This site on sirohydrochlorin cobaltochelatase from Betaproteobacteria posed a problem of mixed chemistry. Along one helical stretch, acidic side chains and an arginine lay among nonpolar residues, and next to it ran a strand with backbone groups available for hydrogen bonding. A binder had to cover the greasy surface without leaving the polar groups around it buried and unpaired.

Target sequence: MTGLILFAHGARDPRWAQPFRRLQMMLSEQQPQHQVALAYLELMSPRLPDAVAAMVAQGITHIDIAPMFLGVGAHMRDDFPAIMAELNIQYPHVELAVLPVLGESEELLQRIADWVMQGVKG

Starting binder, a nanobody of 118 residues: EVQLVESGGGVVQPGGSLRLSCAASGFPVNEDLMAWYRQAAGIERELIASITSSGRTLYVDSVKGRFTISRDNSENTMYLQMNSLRAEDTGLYYCARLYFFKGNKIYWGQGTLVTVSS

In silico complex, binder last:
């Protein structure tokens, strides 16, 4: 069993997370061998360390973390690496892998551009 | 091209001190998380200290109070000051750049050997 954590910023209003809950469902249906969870940097629960702890408690030893950010701001350059360093110390035998941020995918950027251009004419 | 070059390793008596240096090229040393890893014989590399872009530091319990990570942005160099060295500190010390934004990419130096013996 491999863990997958969709890691998002969080917001005060929990409805902000509805698209990520939908993505979680889609991934869980497509990949039943993965345990798919949501985690947040701030303002919402669970926070990333709590989500990792829950997966480790279930015996998961490999966790992929997918950052749900389009770009890399100050939070991602400082807060996320600090959290990852703490987790690596706390769980030295768990493989914590980080996927690229969304904006590093040329394929995704092209789809966003196409979607935007369709809207410009509508 | 990203390169990391460690220096400053050597042989020292228990209780002694060493200062390791990591010269970075191809990126500013304060751009991403920088770290020191230690590898004892027959064991995988383990993170022992890190410093974030803003300067926040983290240490494993076994080195807290004895080791200090720092950097000099004008020399583009990271340091590890190691005091009160113990026999269990013996190993290869690696400088690393942890770059998470294009996947789980870690850039490694070649390593510098620290031997603590009487």
């Amino acid at each position: 069993m491999t863990g997958l954590i969709l890691f998002a910023h969080g917001a005060r209003d929990p409805r902000w997370a509805q698209p990520f809950r939908r993505l979680q469902m889609m991934l869980s249906e497509q990949q039943p061998q993965h345990q798919v969870a949501l985690a947040y940097l701030e303002l919402m629960s669970p926070r990333l360390p709590d989500a990792v702890a829950a997966m480790v408690a279930q015996g998961i030893t490999h966790i992929d973390i997918a950052p749900m950010f389009l770009g890399v701001g100050a939070h991602m350059r400082d807060d996320f690496p600090a959290i990852m360093a703490e987790l690596n110390i706390q769980y030295p035998h768990v493989e914590l892998a980080v996927l690229p941020v969304l904006g590093e995918s040329e394929e995704l950027l092209q789809r966003i551009a196409d979607w935007v251009m369709q809207g410009v004419k509508g | 091209e990203v390169q990391l070059v460690e220096s400053g390793g050597g042989v020292v008596q228990p209780g002694g001190s060493l200062r390791l240096s990591c010269a970075a090229s191809g990126f500013p040393v304060n751009e991403d998380l920088m770290a020191w890893y230690r590898q004892a014989a027959g064991i995988e590399r383990e993170l022992i200290a890190s410093i974030t872009s803003s300067g926040r530091t983290l240490y494993v319990d076994s080195v807290k109070g004895r080791f200090t990570i720092s950097r000099d942005n004008s020399e583009n160099t990271m340091y590890l000051q190691m005091n009160s060295l113990r026999a269990e500190d013996t190993g290869l010390y690696y400088c690393a750049r942890l770059y998470f934004f294009k996947g789980n990419k870690i850039y490694w130096g070649q390593g510098t050997l620290v031997t603590v013996s009487s």

All structures and outcomes here were computed, and none was measured. Residues are numbered sequentially along each chain, not by an antibody convention. Each variant was made from the best design up to that point, called the parent.

## Variant 1: R56I

R56, in the binder's CDR2, formed salt bridges with target D78 and D79. Applied to this binder, R56I yielded a looser predicted binder, and the starting design remained the parent.

The variant could not be placed reliably on the target, so its contacts were unknown. The likely cost was electrostatic, since isoleucine has neither the charge nor the reach to pair with neighboring carboxylates.

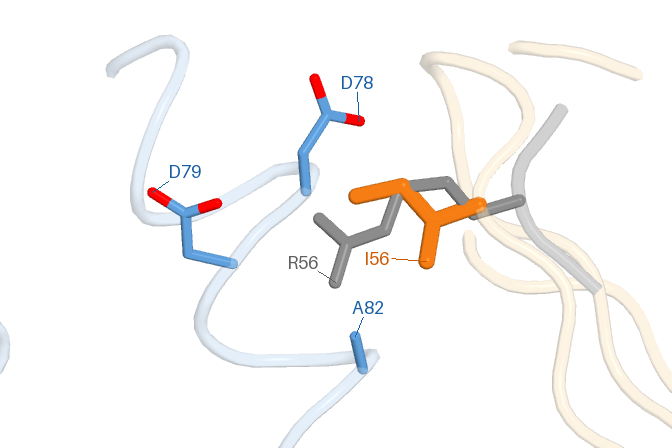
R56I beside target D78, D79 and A82, with the old side chain in gray, the new one in orange and target residues in blue. Here and below, any dashes link polar atoms that lie close in one sampled model; the text counts only contacts that most of the models share.

## Variant 2: P28G

P28 lay in the binder's CDR1 and made no consistent contact with the target. Versus the parent, P28G was predicted to bind worse, and it was set aside.

No dependable model of the complex emerged, and there was no lost contact at this position to blame. Trading rigid proline for flexible glycine may have loosened the loop in this particular parent, but that was conjecture.

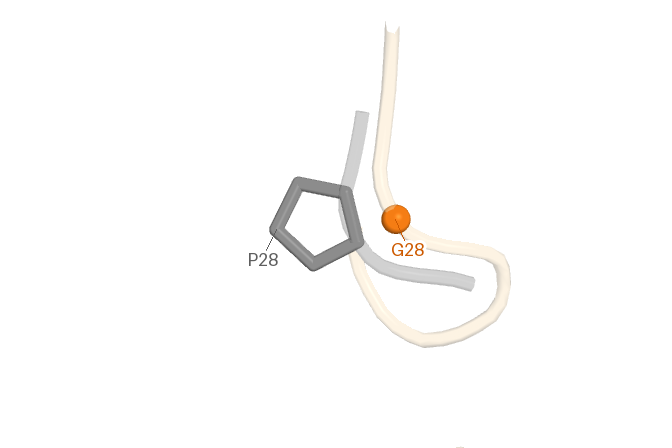
P28G, with no target residue near enough to be drawn.

## Variant 3: L58I

L58, in the binder's CDR2, rested against A85, E86 and I89 of the target helix. The L58I variant's modelled grip on the target was far tighter than before, and it became the parent.

I58 kept A85 and E86 but exchanged I89 for A82, further back along the helix. Elsewhere, binder L47 picked up target A85, and binder N104 added packing against target V98 and a hydrogen bond to its backbone. Leucine and isoleucine are isomers, so shape was the probable cause: branching nearer the backbone may have let the whole binding face settle more snugly.

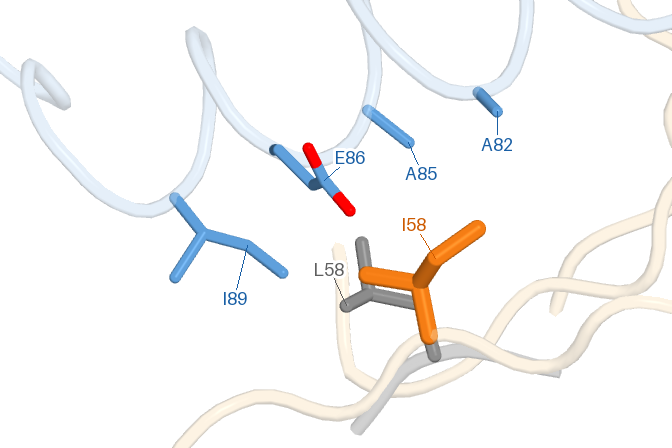
L58I with target A82, A85, E86 and I89.

## Variant 4: N104I

In CDR3, the side chain of binder N104 hydrogen-bonded to the backbone of target L96 and V98 and lay against A97 and V98, while its own backbone paired with that of V98. In the N104I variant, predicted recognition of the target was far poorer than in the parent, so asparagine stayed.

The binding geometry became uncertain. Isoleucine cannot make the amide's hydrogen bonds, and its branched bulk may also have disturbed the backbone pairing.

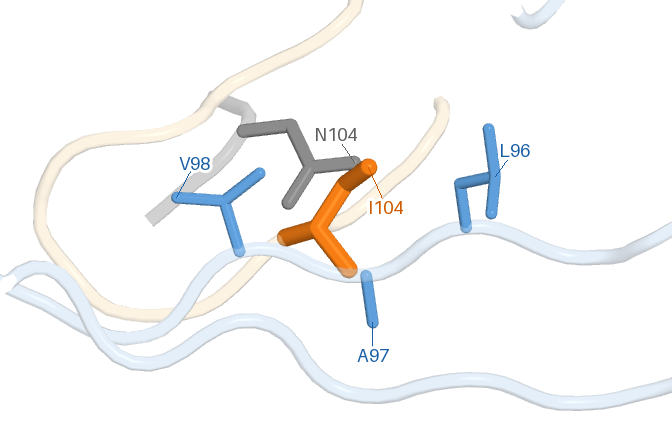
N104I with target L96, A97 and V98.

## Variant 5: E31D

E31, in the binder's CDR1, only grazed target R77. E31D yielded a binder computed to be about equivalent to the parent, and it was not kept.

The shorter D31 did form a salt bridge with R77, along with a hydrogen bond from its backbone. Exposed polar contacts often return little more than the cost of displacing water, which could explain why these brought no clear benefit.

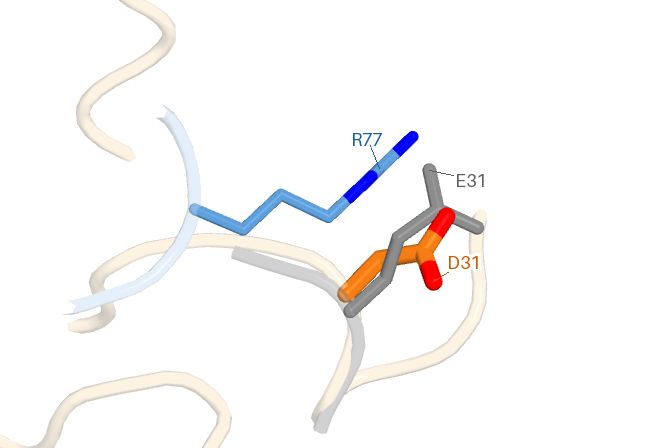
E31D with target R77.

## Variant 6: N104Q

N104Q lengthened by one methylene the binder side chain that lay along target A97 and V98 and bonded to the backbone of L96 and V98. Versus the parent, it was predicted to bind better, and it was carried forward with L58I.

Q104 retained the backbone pairing and packing with V98, although the side-chain hydrogen bonds and the A97 contact were no longer seen. In CDR2, binder S53 gained a hydrogen bond to target D78. These contacts did not readily explain the improvement. Set beside the isoleucine result, it suggested that a flexible side chain with a polar tip suited the strand.

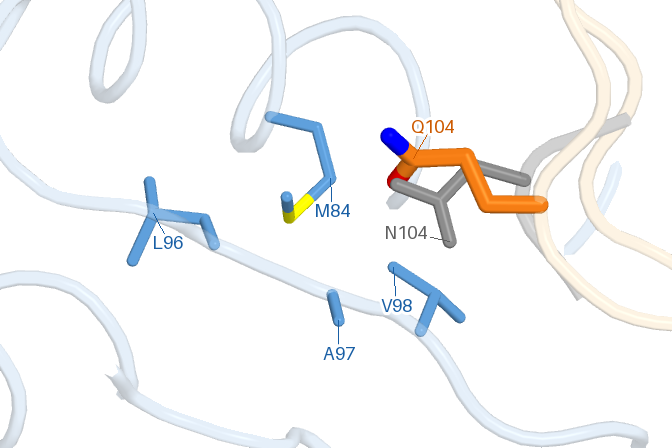
N104Q with target M84, L96, A97 and V98.

## Variant 7: P28G

P28G was now made in the L58I+N104Q parent, where this CDR1 proline still had no lasting contact with the target. The variant's predicted grip was no tighter or looser than before, and proline was retained.

G28 likewise stayed clear of the target, and binder L47 lost its contact with target A85. The same mutation had hurt the starting design, so its effect depended on the background. Perhaps a better-seated interface could tolerate a more mobile loop.

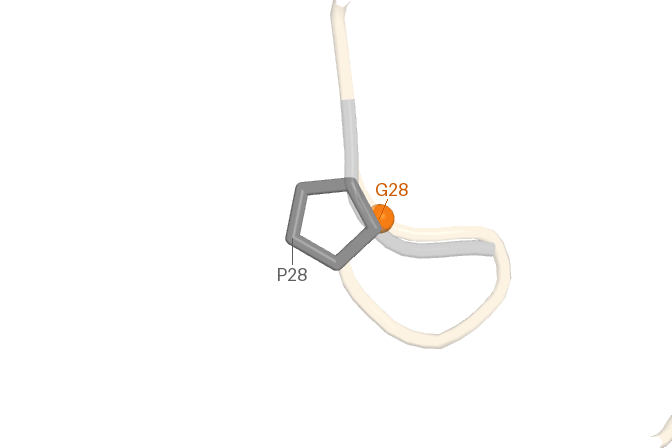
P28G, with no target residue within drawing range.

## Variant 8: G103Y

G103, in the binder's CDR3, lightly brushed target V98, L99 and P100. In the G103Y variant, computed recognition of the target was much poorer than in the parent, and the mutation was dropped.

There was no trustworthy bound structure to inspect. A tyrosine ring may not have fitted so close to the target chain, or the loop may have needed backbone angles that glycine adopts most easily. Either could have upset the pairing made by binder Q104 next door.

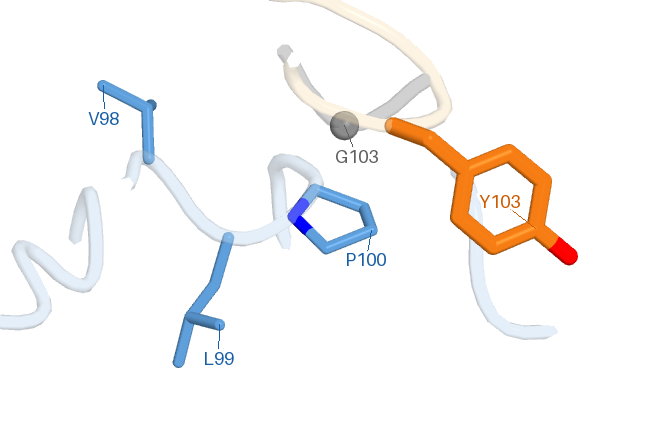
G103Y with target V98, L99 and P100.

## Variant 9: F100I

Binder F100, in CDR3, covered a nonpolar patch formed by target F80, P81 and M84 on the helix and V98 on the strand. F100I yielded a looser binder in the prediction, so phenylalanine stayed.

I100 still touched the helix residues but no longer reached V98. A salt bridge between binder D32 and target R77, seen in the starting design, reappeared without making up the difference. The larger ring probably mattered because it spanned the gap from helix to strand.

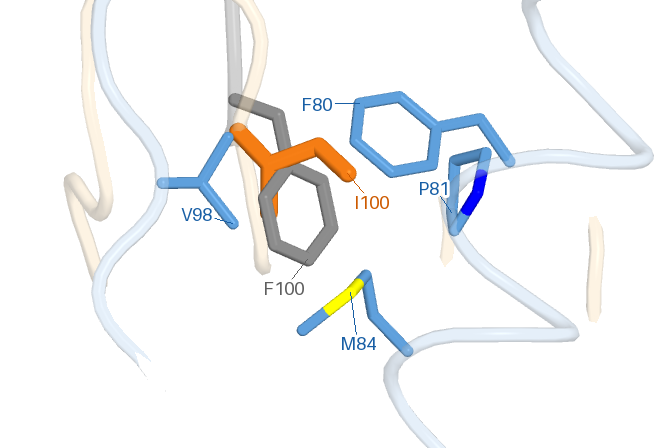
F100I with target F80, P81, M84 and V98.

## Variant 10: S53K

S53, in the binder's CDR2, hydrogen-bonded to target D78 through both its hydroxyl and its backbone. Versus the parent, S53K was predicted to bind about equally well, and the parent was unchanged.

K53 kept only the backbone bond and formed no salt bridge. The hydroxyl appeared dispensable, and simply placing a positive charge near an acid was not enough to pair them.

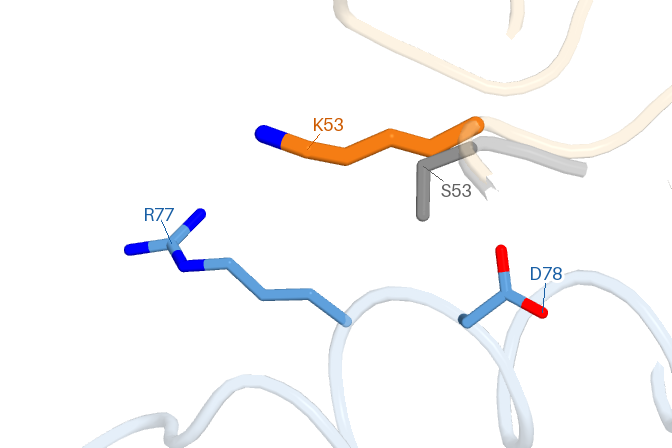
S53K with target R77 and D78.

## Variant 11: T52V

Binder T52, also in CDR2, hydrogen-bonded to target D78 and sat against A82. The T52V variant's modelled grip was much the same as before, and threonine was kept.

Valine, nearly the same shape but with a methyl in place of the hydroxyl, gave up the hydrogen bond and nestled against D78, P81 and A82. The added packing may have offset the polar loss.

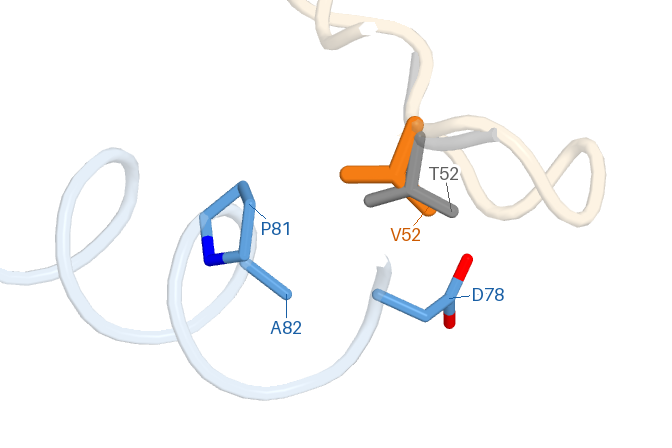
T52V with target D78, P81 and A82.

## Variant 12: K102D

K102, in the binder's CDR3, leaned on target E104 without forming a salt bridge. In the K102D variant, predicted recognition was roughly equal to that of the parent, and the mutation was not adopted.

D102 put a negative charge close to E104, which would ordinarily be unfavorable. Solvent may have screened the repulsion, and the lysine's charge had probably contributed little.

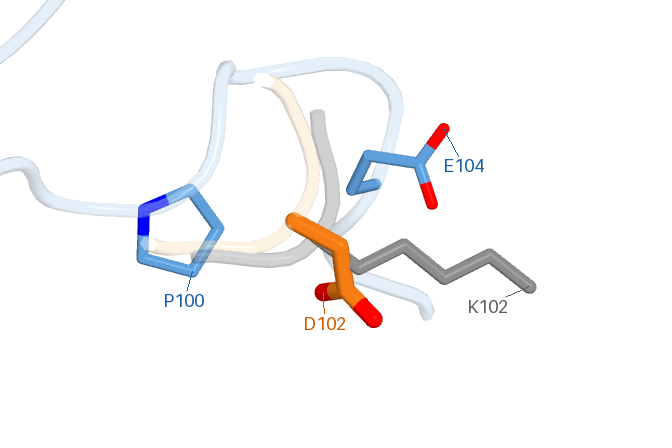
K102D with target P100 and E104.

## Variant 13: S53G

S53G removed the side chain from the binder serine whose hydroxyl and backbone both engaged target D78. It yielded a binder predicted to be on a par with the parent, which stayed in place.

G53 preserved the backbone hydrogen bond to D78. With serine, lysine and glycine all faring alike, this position seemed to work through its main chain.

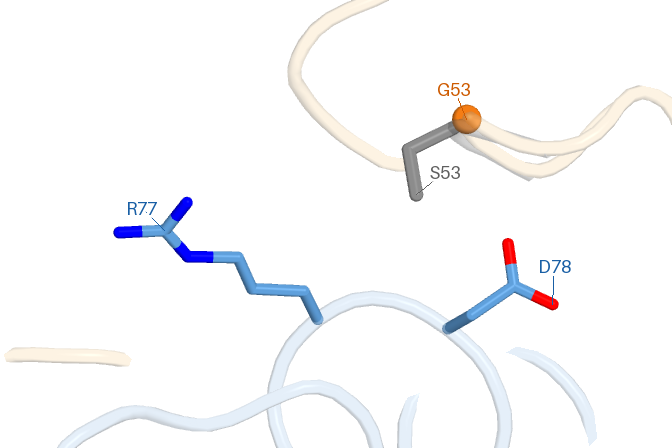
S53G with target R77 and D78.

## Variant 14: T52K

T52K put a long, charged side chain where the binder's threonine had bonded to target D78 and touched A82. Versus the parent, it was predicted to bind far worse, and it was discarded.

The variant had no well-defined position on the target. Since valine had been tolerated, loss of the hydroxyl was an unlikely cause. More plausibly, lysine was too large for the space against the helix, however attractive the nearby aspartates.

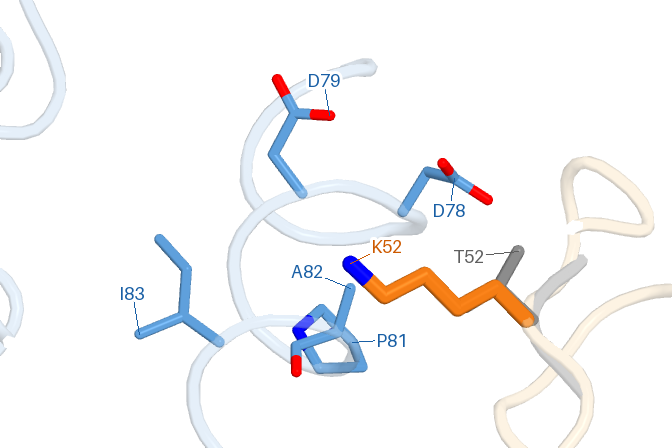
T52K laid onto the parent's pose, with target D78, D79, P81, A82 and I83.

## Variant 15: Q104M

Binder Q104 paired backbone to backbone with target V98 and also rested against it. The Q104M variant's computed grip was looser than before, so glutamine remained.

M104 made the same contacts, which left the decline without a direct explanation. Methionine is similar in length but lacks the amide. As isoleucine had also lost to an amide here, the position appeared to prefer a polar tip beside the target's backbone.

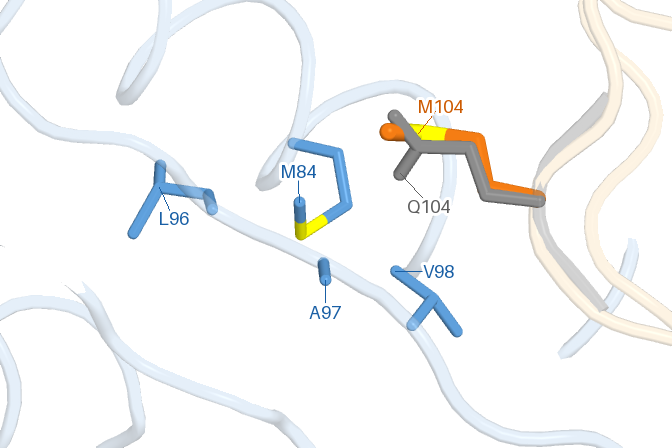
Q104M with target M84, L96, A97 and V98.

## Variant 16: Y99Q

Y99 preceded the two phenylalanines of the binder's CDR3 and had no persistent contact with the target. In the Y99Q variant, predicted recognition was improved over the parent, and the mutation was kept.

Q99 did not engage the target either. Binder Q104, however, gained a side-chain hydrogen bond to the backbone of target V98, while binder L47 lost target A85 and the hydroxyl of binder S53 let go of target D78. The benefit was presumably indirect, perhaps a shift in how CDR3 lay against the strand.

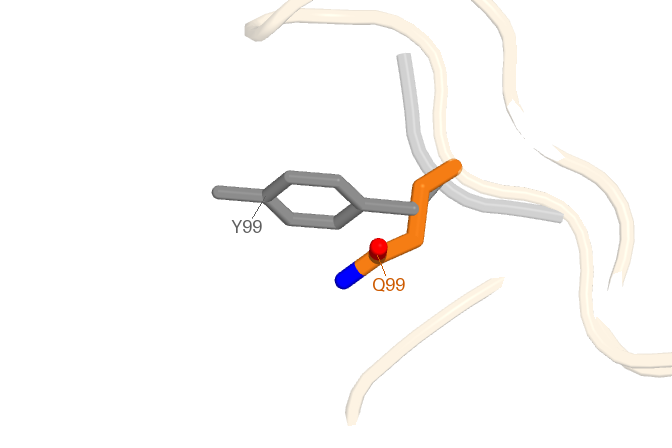
Y99Q, with no target residue close enough to show.

## What the predictions favored

The best design overall was L58I+N104Q+Y99Q, which had a confidently modelled interface and was predicted to bind far better than the start.

Its sequence: EVQLVESGGGVVQPGGSLRLSCAASGFPVNEDLMAWYRQAAGIERELIASITSSGRTIYVDSVKGRFTISRDNSENTMYLQMNSLRAEDTGLYYCARLQFFKGQKIYWGQGTLVTVSS

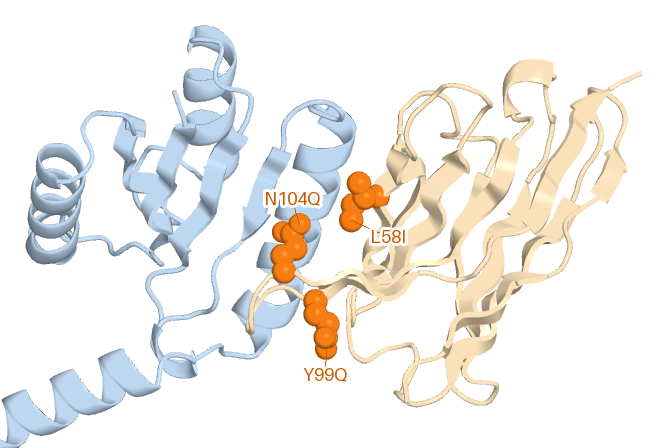
The whole final complex, with the target in pale blue, the binder in pale orange and the side chains of L58I+N104Q+Y99Q as orange spheres.

Along the target helix, the predictions favored an arginine at binder position 56 to pair with target D78 and D79, a compact threonine or valine at 52, and isoleucine over leucine at 58, against target A82 and E86. Binder S54 also bonded to target D78, binder L33 covered target P81, and framework residues L47 and V60 met target I89, although none of these was varied.

In CDR3, they favored an aromatic ring at 100 to bridge helix and strand, glycine at 103, and an amide at 104, preferably glutamine, which in the final model bonded to the backbone of target L96 and V98. Binder F101, also never varied, lay broadly across target V72, M76, R77, F80, P81 and V101. Glutamine was preferred to tyrosine at binder position 99 despite making no steady contact.

Binder positions 31, 53 and 102 tolerated the mutations tried, and glycine at 28 gave no benefit in either background. The predictions argued against bulk at 52 or 103, a smaller aliphatic side chain at 100, and nonpolar replacements for the charge at 56 or the amide at 104.